The starting design is a 66-residue helical minibinder against 5-formyltetrahydrofolate cyclo-ligase from a Candidatus Woesearchaeota archaeon.

Target: MKSKIRTQLLERRSVLTDKEIQAKSEIIIAKLEELLEFKSAKNILTYVSFNNEVDTHPLIKKYLITKSKSIIVPKVIGERLRLFKITSFSDLKAGKSNILEPVNGEEFVSDKLTISDLILVPGIAFDKEKNRIGYGKGYYDKLLKTTRAKKIALAFDLQIAEKIPAEEHDVQVDKIITEKSIIE

Starting design: SEQRRELLIILYEMKFQLILMIHRAEEIRDRAREDGSEYEGIAQEIVETLEPMLRSVRALIDRLLQ

In silico complex, binder last:
Amino acid sequence: MKSKIRTQLLERRSVLTDKEIQAKSEIIIAKLEELLEFKSAKNILTYVSFNNEVDTHPLIKKYLITKSKSIIVPKVIGERLRLFKITSFSDLKAGKSNILEPVNGEEFVSDKLTISDLILVPGIAFDKEKNRIGYGKGYYDKLLKTTRAKKIALAFDLQIAEKIPAEEHDVQVDKIITEKSIIE
Amino acid sequence: SEQRRELLIILYEMKFQLILMIHRAEEIRDRAREDGSEYEGIAQEIVETLEPMLRSVRALIDRLLQ
């Protein structure tokens, strides 16, 4: 059952120290930055990491400084993710759940994402067939259906499960990057 | 400033490359250890050469972001 897998993998992830999260995340982001599809992408849609997720804050800060790529971040509004292009890290403020979300920025229409752009996808668990278990609200499944951008999951190796039950409406990612491997 | 941004671009590229090279050297070292290969020592020396450079690059980035 997905809920049992979700609980188990959240517990596994909770044992990582802040130092381990930072070190593993640096490797994951470096592997991402080495990819040709990352180098060529103009728009990066990325989650803003929270708790024990793969840390995207350094990536976000880097590209806001270097300005070589546009950074687009999501915000839950109603029952869906709306997207915002930000130009400064200060455009992000803690919302109701203490998760950083855009309070400034130009709303970005997902139709502008092309096959040459990237979406960085969070999750609780993944498998080698590139299925994922998210936090249970389906926001990313709805978003991923609407775009042709390359879907790259960032995960720690300990989040890779043997088998995730896939449902008809679930959307697979195109790649999973961990500190130990790339699954494609 | 423009100069600050230009220096940060250099430093971020150095950081990215150093992280990858250290990680690759560590993978080689670990496989060499498991295999009993003669190359474990050289791989470890590469890690020890690159780690101080990464520390310096991080410190420079921190100073510029201050």
């Amino acid at each position: 059952m997905k809920s049992k897998i979700r609980t188990q993998l959240l517990e596994r992830r909770s044992v990582l120290t802040d130092k381990e999260i930072q070190a593993k995340s640096e490797i994951i982001i470096a592997k991402l930055e080495e990819l040709l599809e990352f180098k060529s992408a103009k728009n990066i849609l990325t989650y803003v990491s929270f708790n024990n997720e793969v840390d995207t804050h350094p990536l976000i800060k880097k590209y806001l400084i270097t300005k070589s790529k546009s950074i687009i971040v999501p915000k839950v509004i109603g029952e869906r993710l709306r997207l915002f292009k930000i130009t400064s890290f200060s455009d992000l403020k803690a919302g109701k759940s203490n998760i950083l979300e855009p309070v400034n920025g130009e709303e970005f229409v997902s139709d502008k994402l092309t096959i040459s752009d990237l979406i960085l996808v969070p999750g609780i668990a993944f498998d080698k067939e590139k299925n994922r278990i998210g936090y249970g609200k389906g926001y990313y499944d709805k978003l991923l259906k609407t775009t042709r951008a390359k879907k790259i999951a960032l995960a720690f190796d300990l989040q890779i499960a043997e088998k995730i039950p896939a449902e008809e409406h679930d959307v697979q990612v195109d790649k999973i990057i961990t500190e130990k491997s790339i699954i494609e | 400033s423009e100069q600050r941004r230009e220096l940060l671009i250099i430093l971020y590229e150095m950081k990215f490359q150093l992280i990858l090279m250290i990680h690759r050297a560590e993978e080689i070292r670990d496989r060499a250890r498991e295999d009993g290969s003669e190359y474990e020592g050289i791989a470890q020396e590469i890690v020890e050469t690159l780690e101080p450079m990464l520390r310096s690059v991080r410190a420079l980035i921190d100073r510029l972001l201050q």

The binder's first helix lies across a mostly helical site. One end meets the target's Lys62, Ile65 and Thr66, the middle covers Ala30 and nearby glutamates, and further along, binder His23 reaches target Ile27 and the backbone of Glu179. The second helix contributes a salt bridge to target Glu26.

All structures and outcomes here are computed predictions, plausible but untested by experiment. Each design is compared with the parent, the best design up to that point.

## R5M+R58K

Binder Arg5 hydrogen-bonds to the backbone of target Thr66, and binder Arg58 pairs with target Glu26. The modelled interface deteriorates sharply, leaving no reliable binding position. Methionine cannot donate that hydrogen bond, whereas lysine keeps the charge, so R5M is the likelier cause.

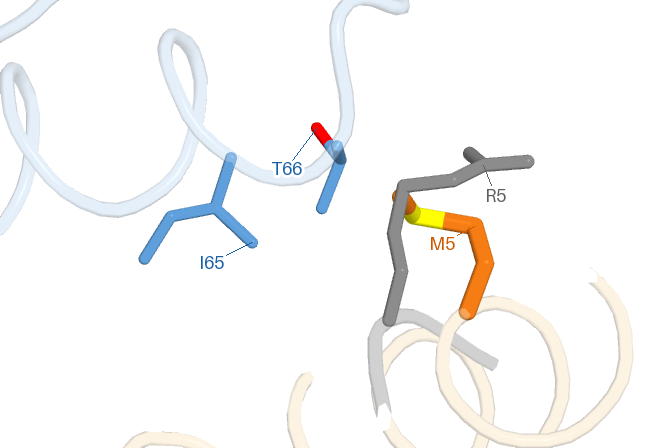
R5M near target Ile65 and Thr66, with the old side chain gray, the new one orange and target residues blue. Dashes in these pictures mark polar contacts in a single prediction; the text goes by what most predictions agree on, which may be fewer bonds.

## F16Q

Binder Phe16 rests against target Ala30, Glu33 and Glu34. The replacement brings a predicted gain and becomes the parent. Gln16 still touches Ala30 and Glu33 and hydrogen-bonds to Glu34, although binder Arg24 loses its salt bridge there. An amide probably suits this acidic patch better than an aromatic ring.

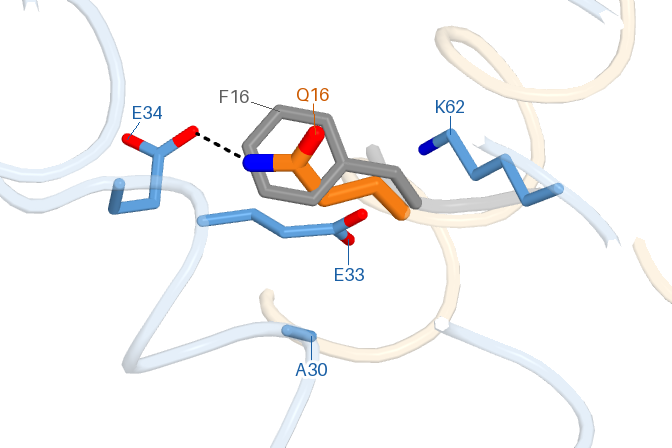
F16Q with target Ala30, Glu33, Glu34 and Lys62.

## Q17N+I19L+L65F

On the binder, Gln17 hydrogen-bonds to target Glu34, Ile19 lies against target Glu26, Ile27 and Ala30, and Leu65 grazes target Ile65. The predicted effect is strongly negative, with no dependable placement. A shorter amide or reshaped hydrophobic side chains could each spoil the fit.

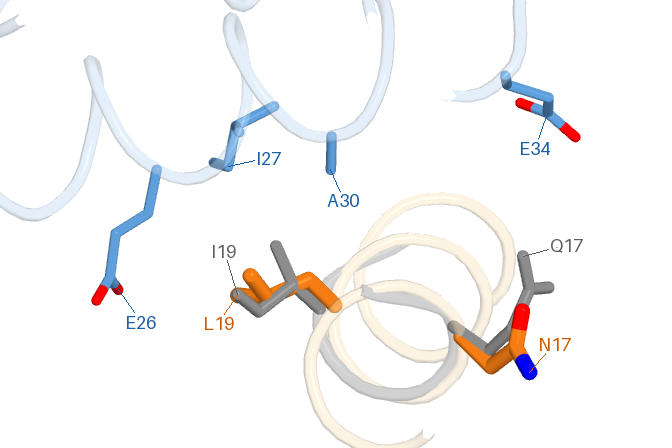
I19L and Q17N with target Glu26, Ile27, Ala30 and Glu34.

## Q16R+L20E+L65V

Binder Gln16 bonds to target Glu34, Leu20 covers target Ala30, Lys31 and Glu34, and Leu65 brushes target Ile65. Together the replacements are expected to hurt badly, and the docking becomes uncertain. Putting a carboxylate near Glu34 makes L20E a plausible, though unisolated, cause.

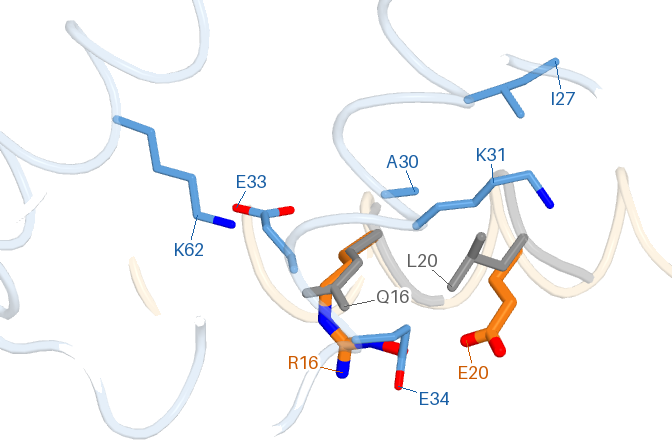
Q16R and L20E with target Ile27, Ala30, Lys31, Glu33, Glu34 and Lys62.

## Y12A+K15Y

Binder Tyr12 leans on target Lys62 and Thr66, while Lys15 forms a salt bridge with target Glu26. A large predicted loss follows, with no settled arrangement. Removing the ring's surface and removing the charge may both contribute.

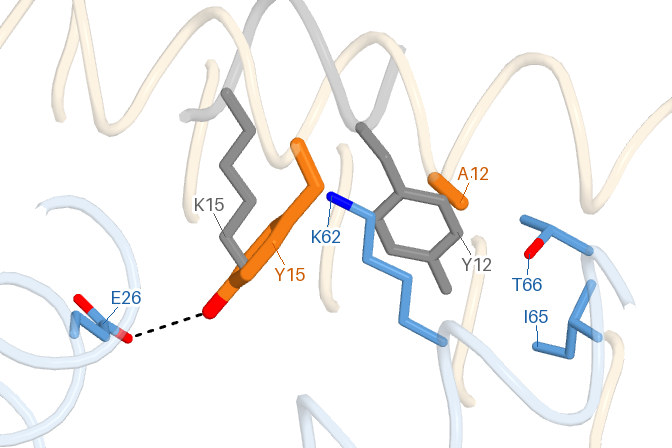
Y12A and K15Y with target Glu26, Lys62, Ile65 and Thr66.

## Y12A+E27L

Binder Tyr12, against target Lys62 and Thr66, is replaced along with Glu27, which only skims target Lys180. The modelled interface deteriorates severely and cannot be placed reliably. Y12A is common to this design and the previous one, suggesting that alanine is too small here.

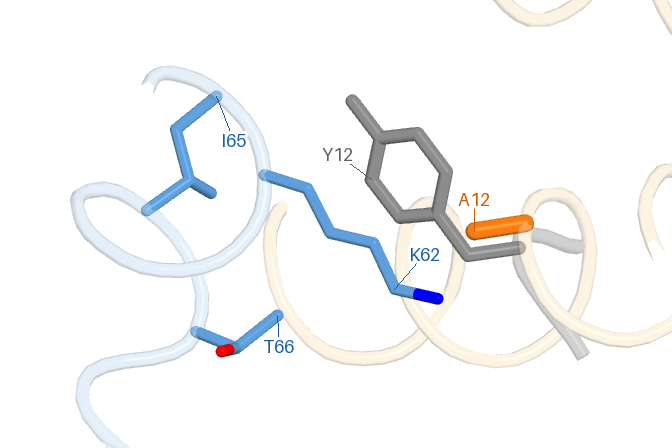
Y12A with target Lys62, Ile65 and Thr66.

## Y12F+Q16M

Binder Tyr12 contacts target Lys62 and Thr66; Gln16 touches target Ala30 and Glu33 and bonds to Glu34. The modelled interface improves, making this the parent. Phe12 adds contact with target Ile65, while Met16 keeps Ala30 and Glu33 without the hydrogen bond. Better nonpolar packing may be responsible, but neither replacement can be credited alone.

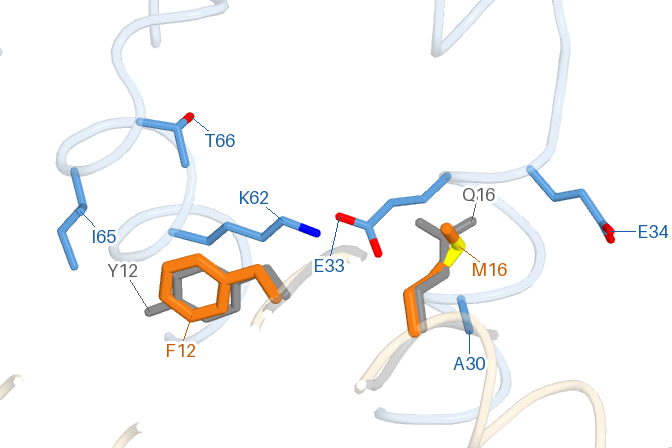
Q16M and Y12F with target Ala30, Glu33, Glu34, Lys62, Ile65 and Thr66.

## E51Q

Glu51, on the binder's second helix, has no persistent target contact. The predicted effect is about neutral, and the parent stays. Gln51 makes none either, so this charge probably matters little to the interface.

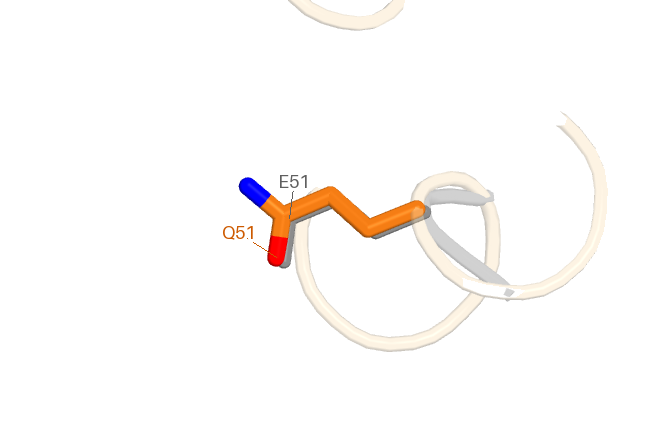
E51Q, with no target residue close enough to draw.

## L20V

Binder Leu20 spans target Ala30, Lys31 and Glu34. This replacement is expected to hurt. Val20 keeps Ala30 and Glu34 but loses Lys31, probably because it is shorter. Valine is also less favorable in a helix.

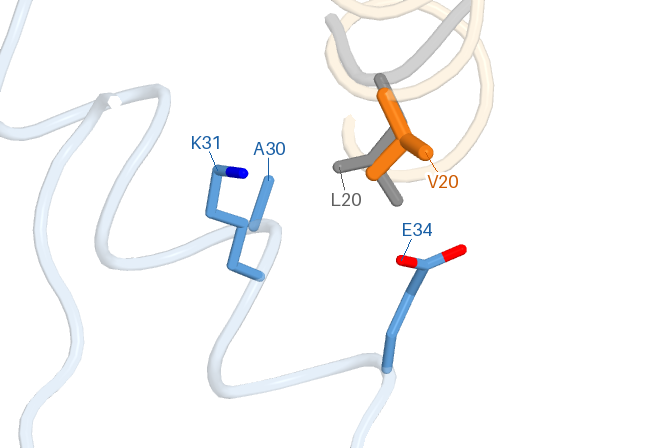
L20V with target Ala30, Lys31 and Glu34.

## F12Y+L20Y+R58N

Binder Phe12 lies on target Lys62, Ile65 and Thr66, Leu20 on target Ala30, Lys31 and Glu34, and Arg58 pairs with target Glu26. The predicted loss is large, and no trustworthy pose emerges. Tyr12 appears in earlier parents, so suspicion falls on crowding at position 20 or the missing charge at 58.

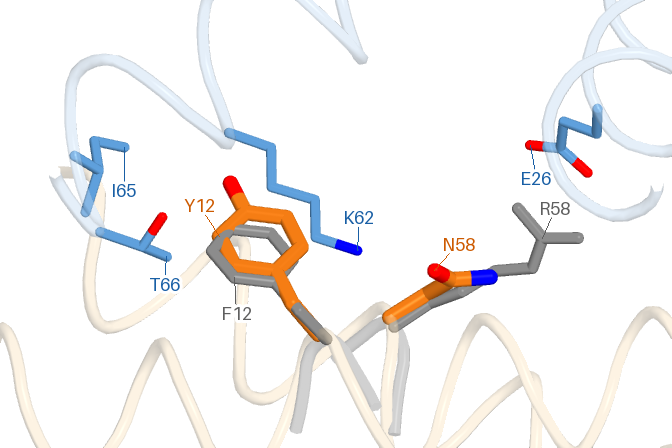
F12Y and R58N with target Glu26, Lys62, Ile65 and Thr66.

## R58L

Here only binder Arg58, the partner of target Glu26, changes. The predicted effect is strongly negative. Leu58 makes no lasting target contact, and binder Lys15 also loses its salt bridge to Glu26. That carboxylate appears to need a positive partner.

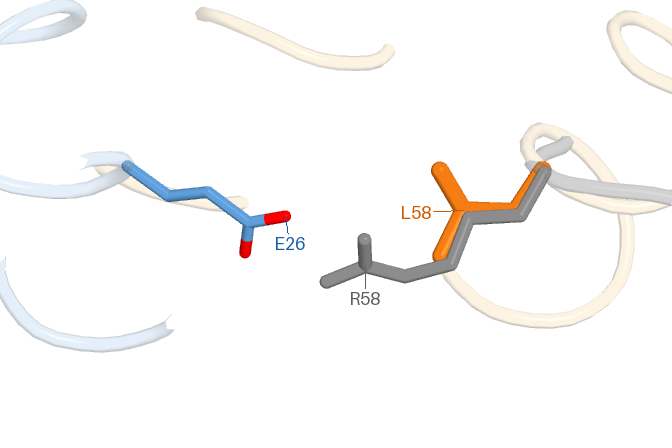
R58L with target Glu26.

## L20A

Binder Leu20, over target Ala30, Lys31 and Glu34, shrinks to a methyl side chain. The modelled interface deteriorates greatly, with Ala20 merely grazing Glu34. From leucine to valine to alanine, the prediction worsens as contact recedes, suggesting that this space needs filling.

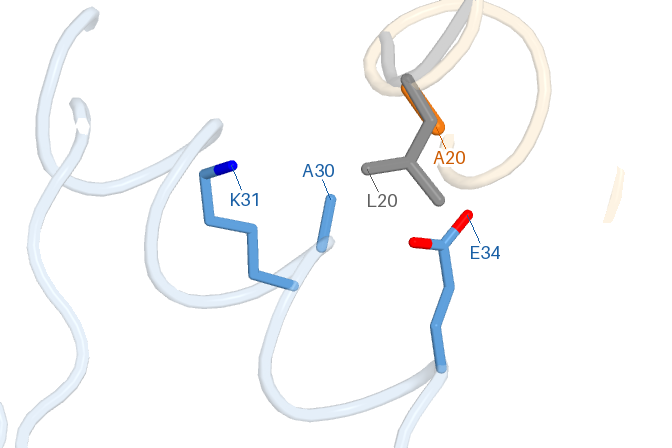
L20A with target Ala30, Lys31 and Glu34.

## M16K+R24K+R58K

Binder Met16 touches target Ala30 and Glu33, Arg24 brushes target Glu34, and Arg58 pairs with target Glu26. The combination is expected to help and becomes the parent.

Lys16 retains the packing and adds a salt bridge to Glu34, which plausibly contributes. Lys58 still pairs with Glu26, while Lys24 has no stable contact. Elsewhere on the binder, Gln17 gains a hydrogen bond to Glu34, Glu13 comes close to that like charge, and Lys15 loses its Glu26 bridge.

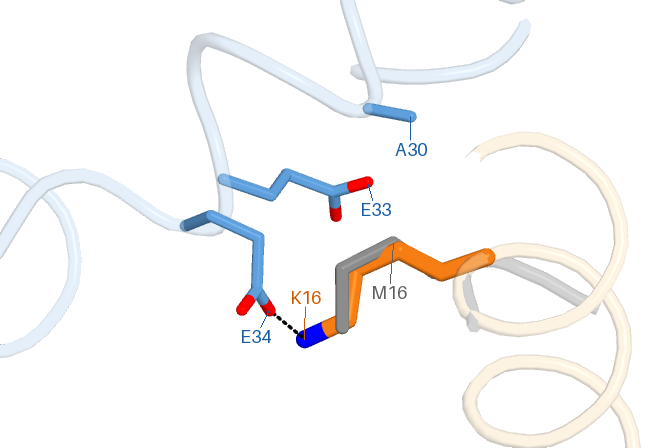
M16K with target Ala30, Glu33 and Glu34.

## K16F

Binder Lys16 lies along target Ala30 and Glu33 and pairs with Glu34. Restoring phenylalanine gives a predicted loss. The ring touches these same residues without the salt bridge; binder Gln17 also loses its bond to Glu34, and Leu20 loses target Lys31. New contacts, including binder Lys24 pairing with Glu34, apparently do not compensate. As with F16Q, a polar tip seems preferable to a ring.

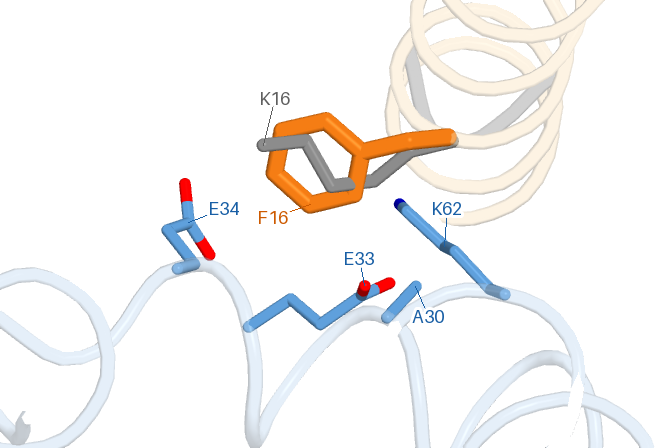
K16F with target Ala30, Glu33, Glu34 and Lys62.

## F12G+L20M+E27L

Binder Phe12 covers target Lys62, Ile65 and Thr66, Leu20 covers target Ala30, Lys31 and Glu34, and Glu27 has no regular contact. The predicted effect is heavily negative, and the binder's position becomes uncertain. Glycine removes the ring and tends to destabilize helices, which could mask any effect of the other replacements.

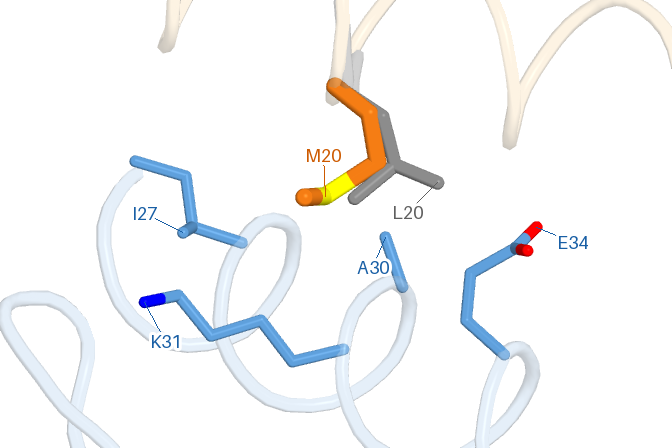
L20M with target Ile27, Ala30, Lys31 and Glu34.

## K15R+L20E+L65I

Binder Lys15 skims target Glu26, Leu65 skims target Ile65, and Leu20 sits on target Ala30, Lys31 and Glu34. The result is a large predicted loss. Arg15 only brushes target Pro58 and Lys62, and binder Ile65 packs against target Ile65. Glu20 meets Glu34, while binder Lys16 loses Ala30 and Gln17 loses its hydrogen bond. Repulsion and lost packing at position 20 are likely contributors.

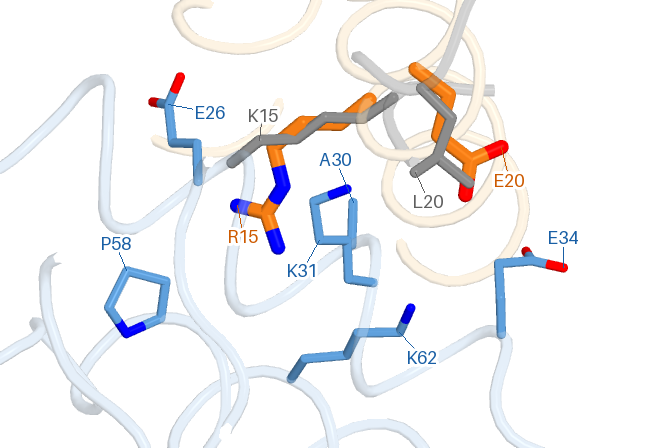
L20E and K15R with target Glu26, Ala30, Lys31, Glu34, Pro58 and Lys62.

## Q17L+L20Y+K58T

Binder Gln17 bonds to target Glu34, Leu20 rests on target Ala30, Lys31 and Glu34, and Lys58 pairs with target Glu26. These replacements are expected to hurt severely, and no credible placement results. The lost charge at 58 may suffice, given R58L, though the missing amide and bulkier tyrosine could add to it.

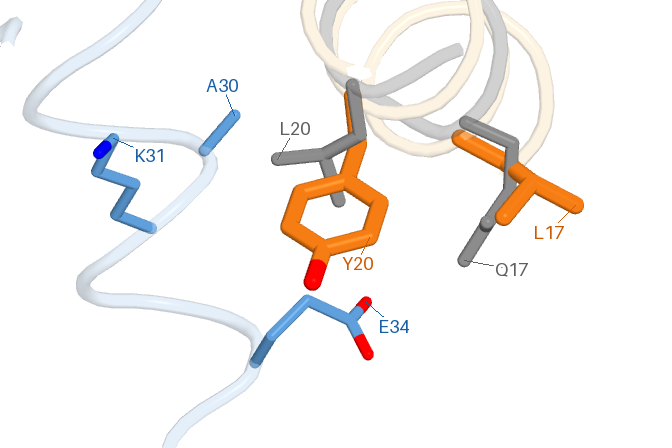
L20Y and Q17L with target Ala30, Lys31 and Glu34.

## R5K+L8M+L20V

Binder Arg5 bonds to the backbone of target Thr66, Leu8 touches target Ile65, and Leu20 spans target Ala30, Lys31 and Glu34. The modelled interface deteriorates markedly. Lys5 and Met8 preserve their predecessors' contacts, but Val20 keeps only Glu34. That echoes L20V alone, though the contacts may not explain the larger drop.

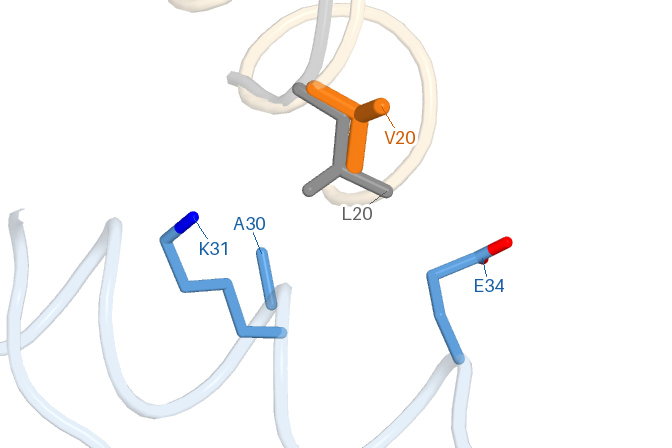
L20V with target Ala30, Lys31 and Glu34.

## What the target favors

The best design overall carries Y12F+F16K+R24K+R58K relative to the start, giving a large predicted gain and a confidently modelled interface.

Final design: SEQRRELLIILFEMKKQLILMIHKAEEIRDRAREDGSEYEGIAQEIVETLEPMLRSVKALIDRLLQ

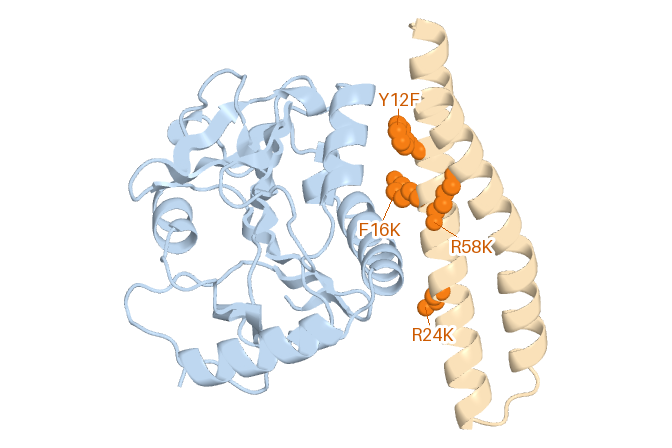
The whole final complex, with the target pale blue, the binder pale orange and side chains that differ from the start as orange spheres.

The clearest preferences in the predictions are for leucine at binder position 20, filling the space over target Ala30, Lys31 and Glu34, and arginine or lysine at 58, facing target Glu26. At 16 they favor lysine, whose carbon chain can pack while its tip pairs with Glu34. An aromatic ring at 12 also appears important for covering target Lys62, Ile65 and Thr66, although that position is never changed alone.

Binder Arg5, Leu8, Ile9, Gln17, Ile19 and His23 complete the modelled interface. Their individual importance is unresolved, so keeping their hydrogen bonds and packing is the cautious choice.

The predictions argue against shrinking position 20, neutralizing 58 or placing phenylalanine at 16. With evidence only from combined replacements, they also discourage alanine or glycine at 12 and glutamate or tyrosine at 20.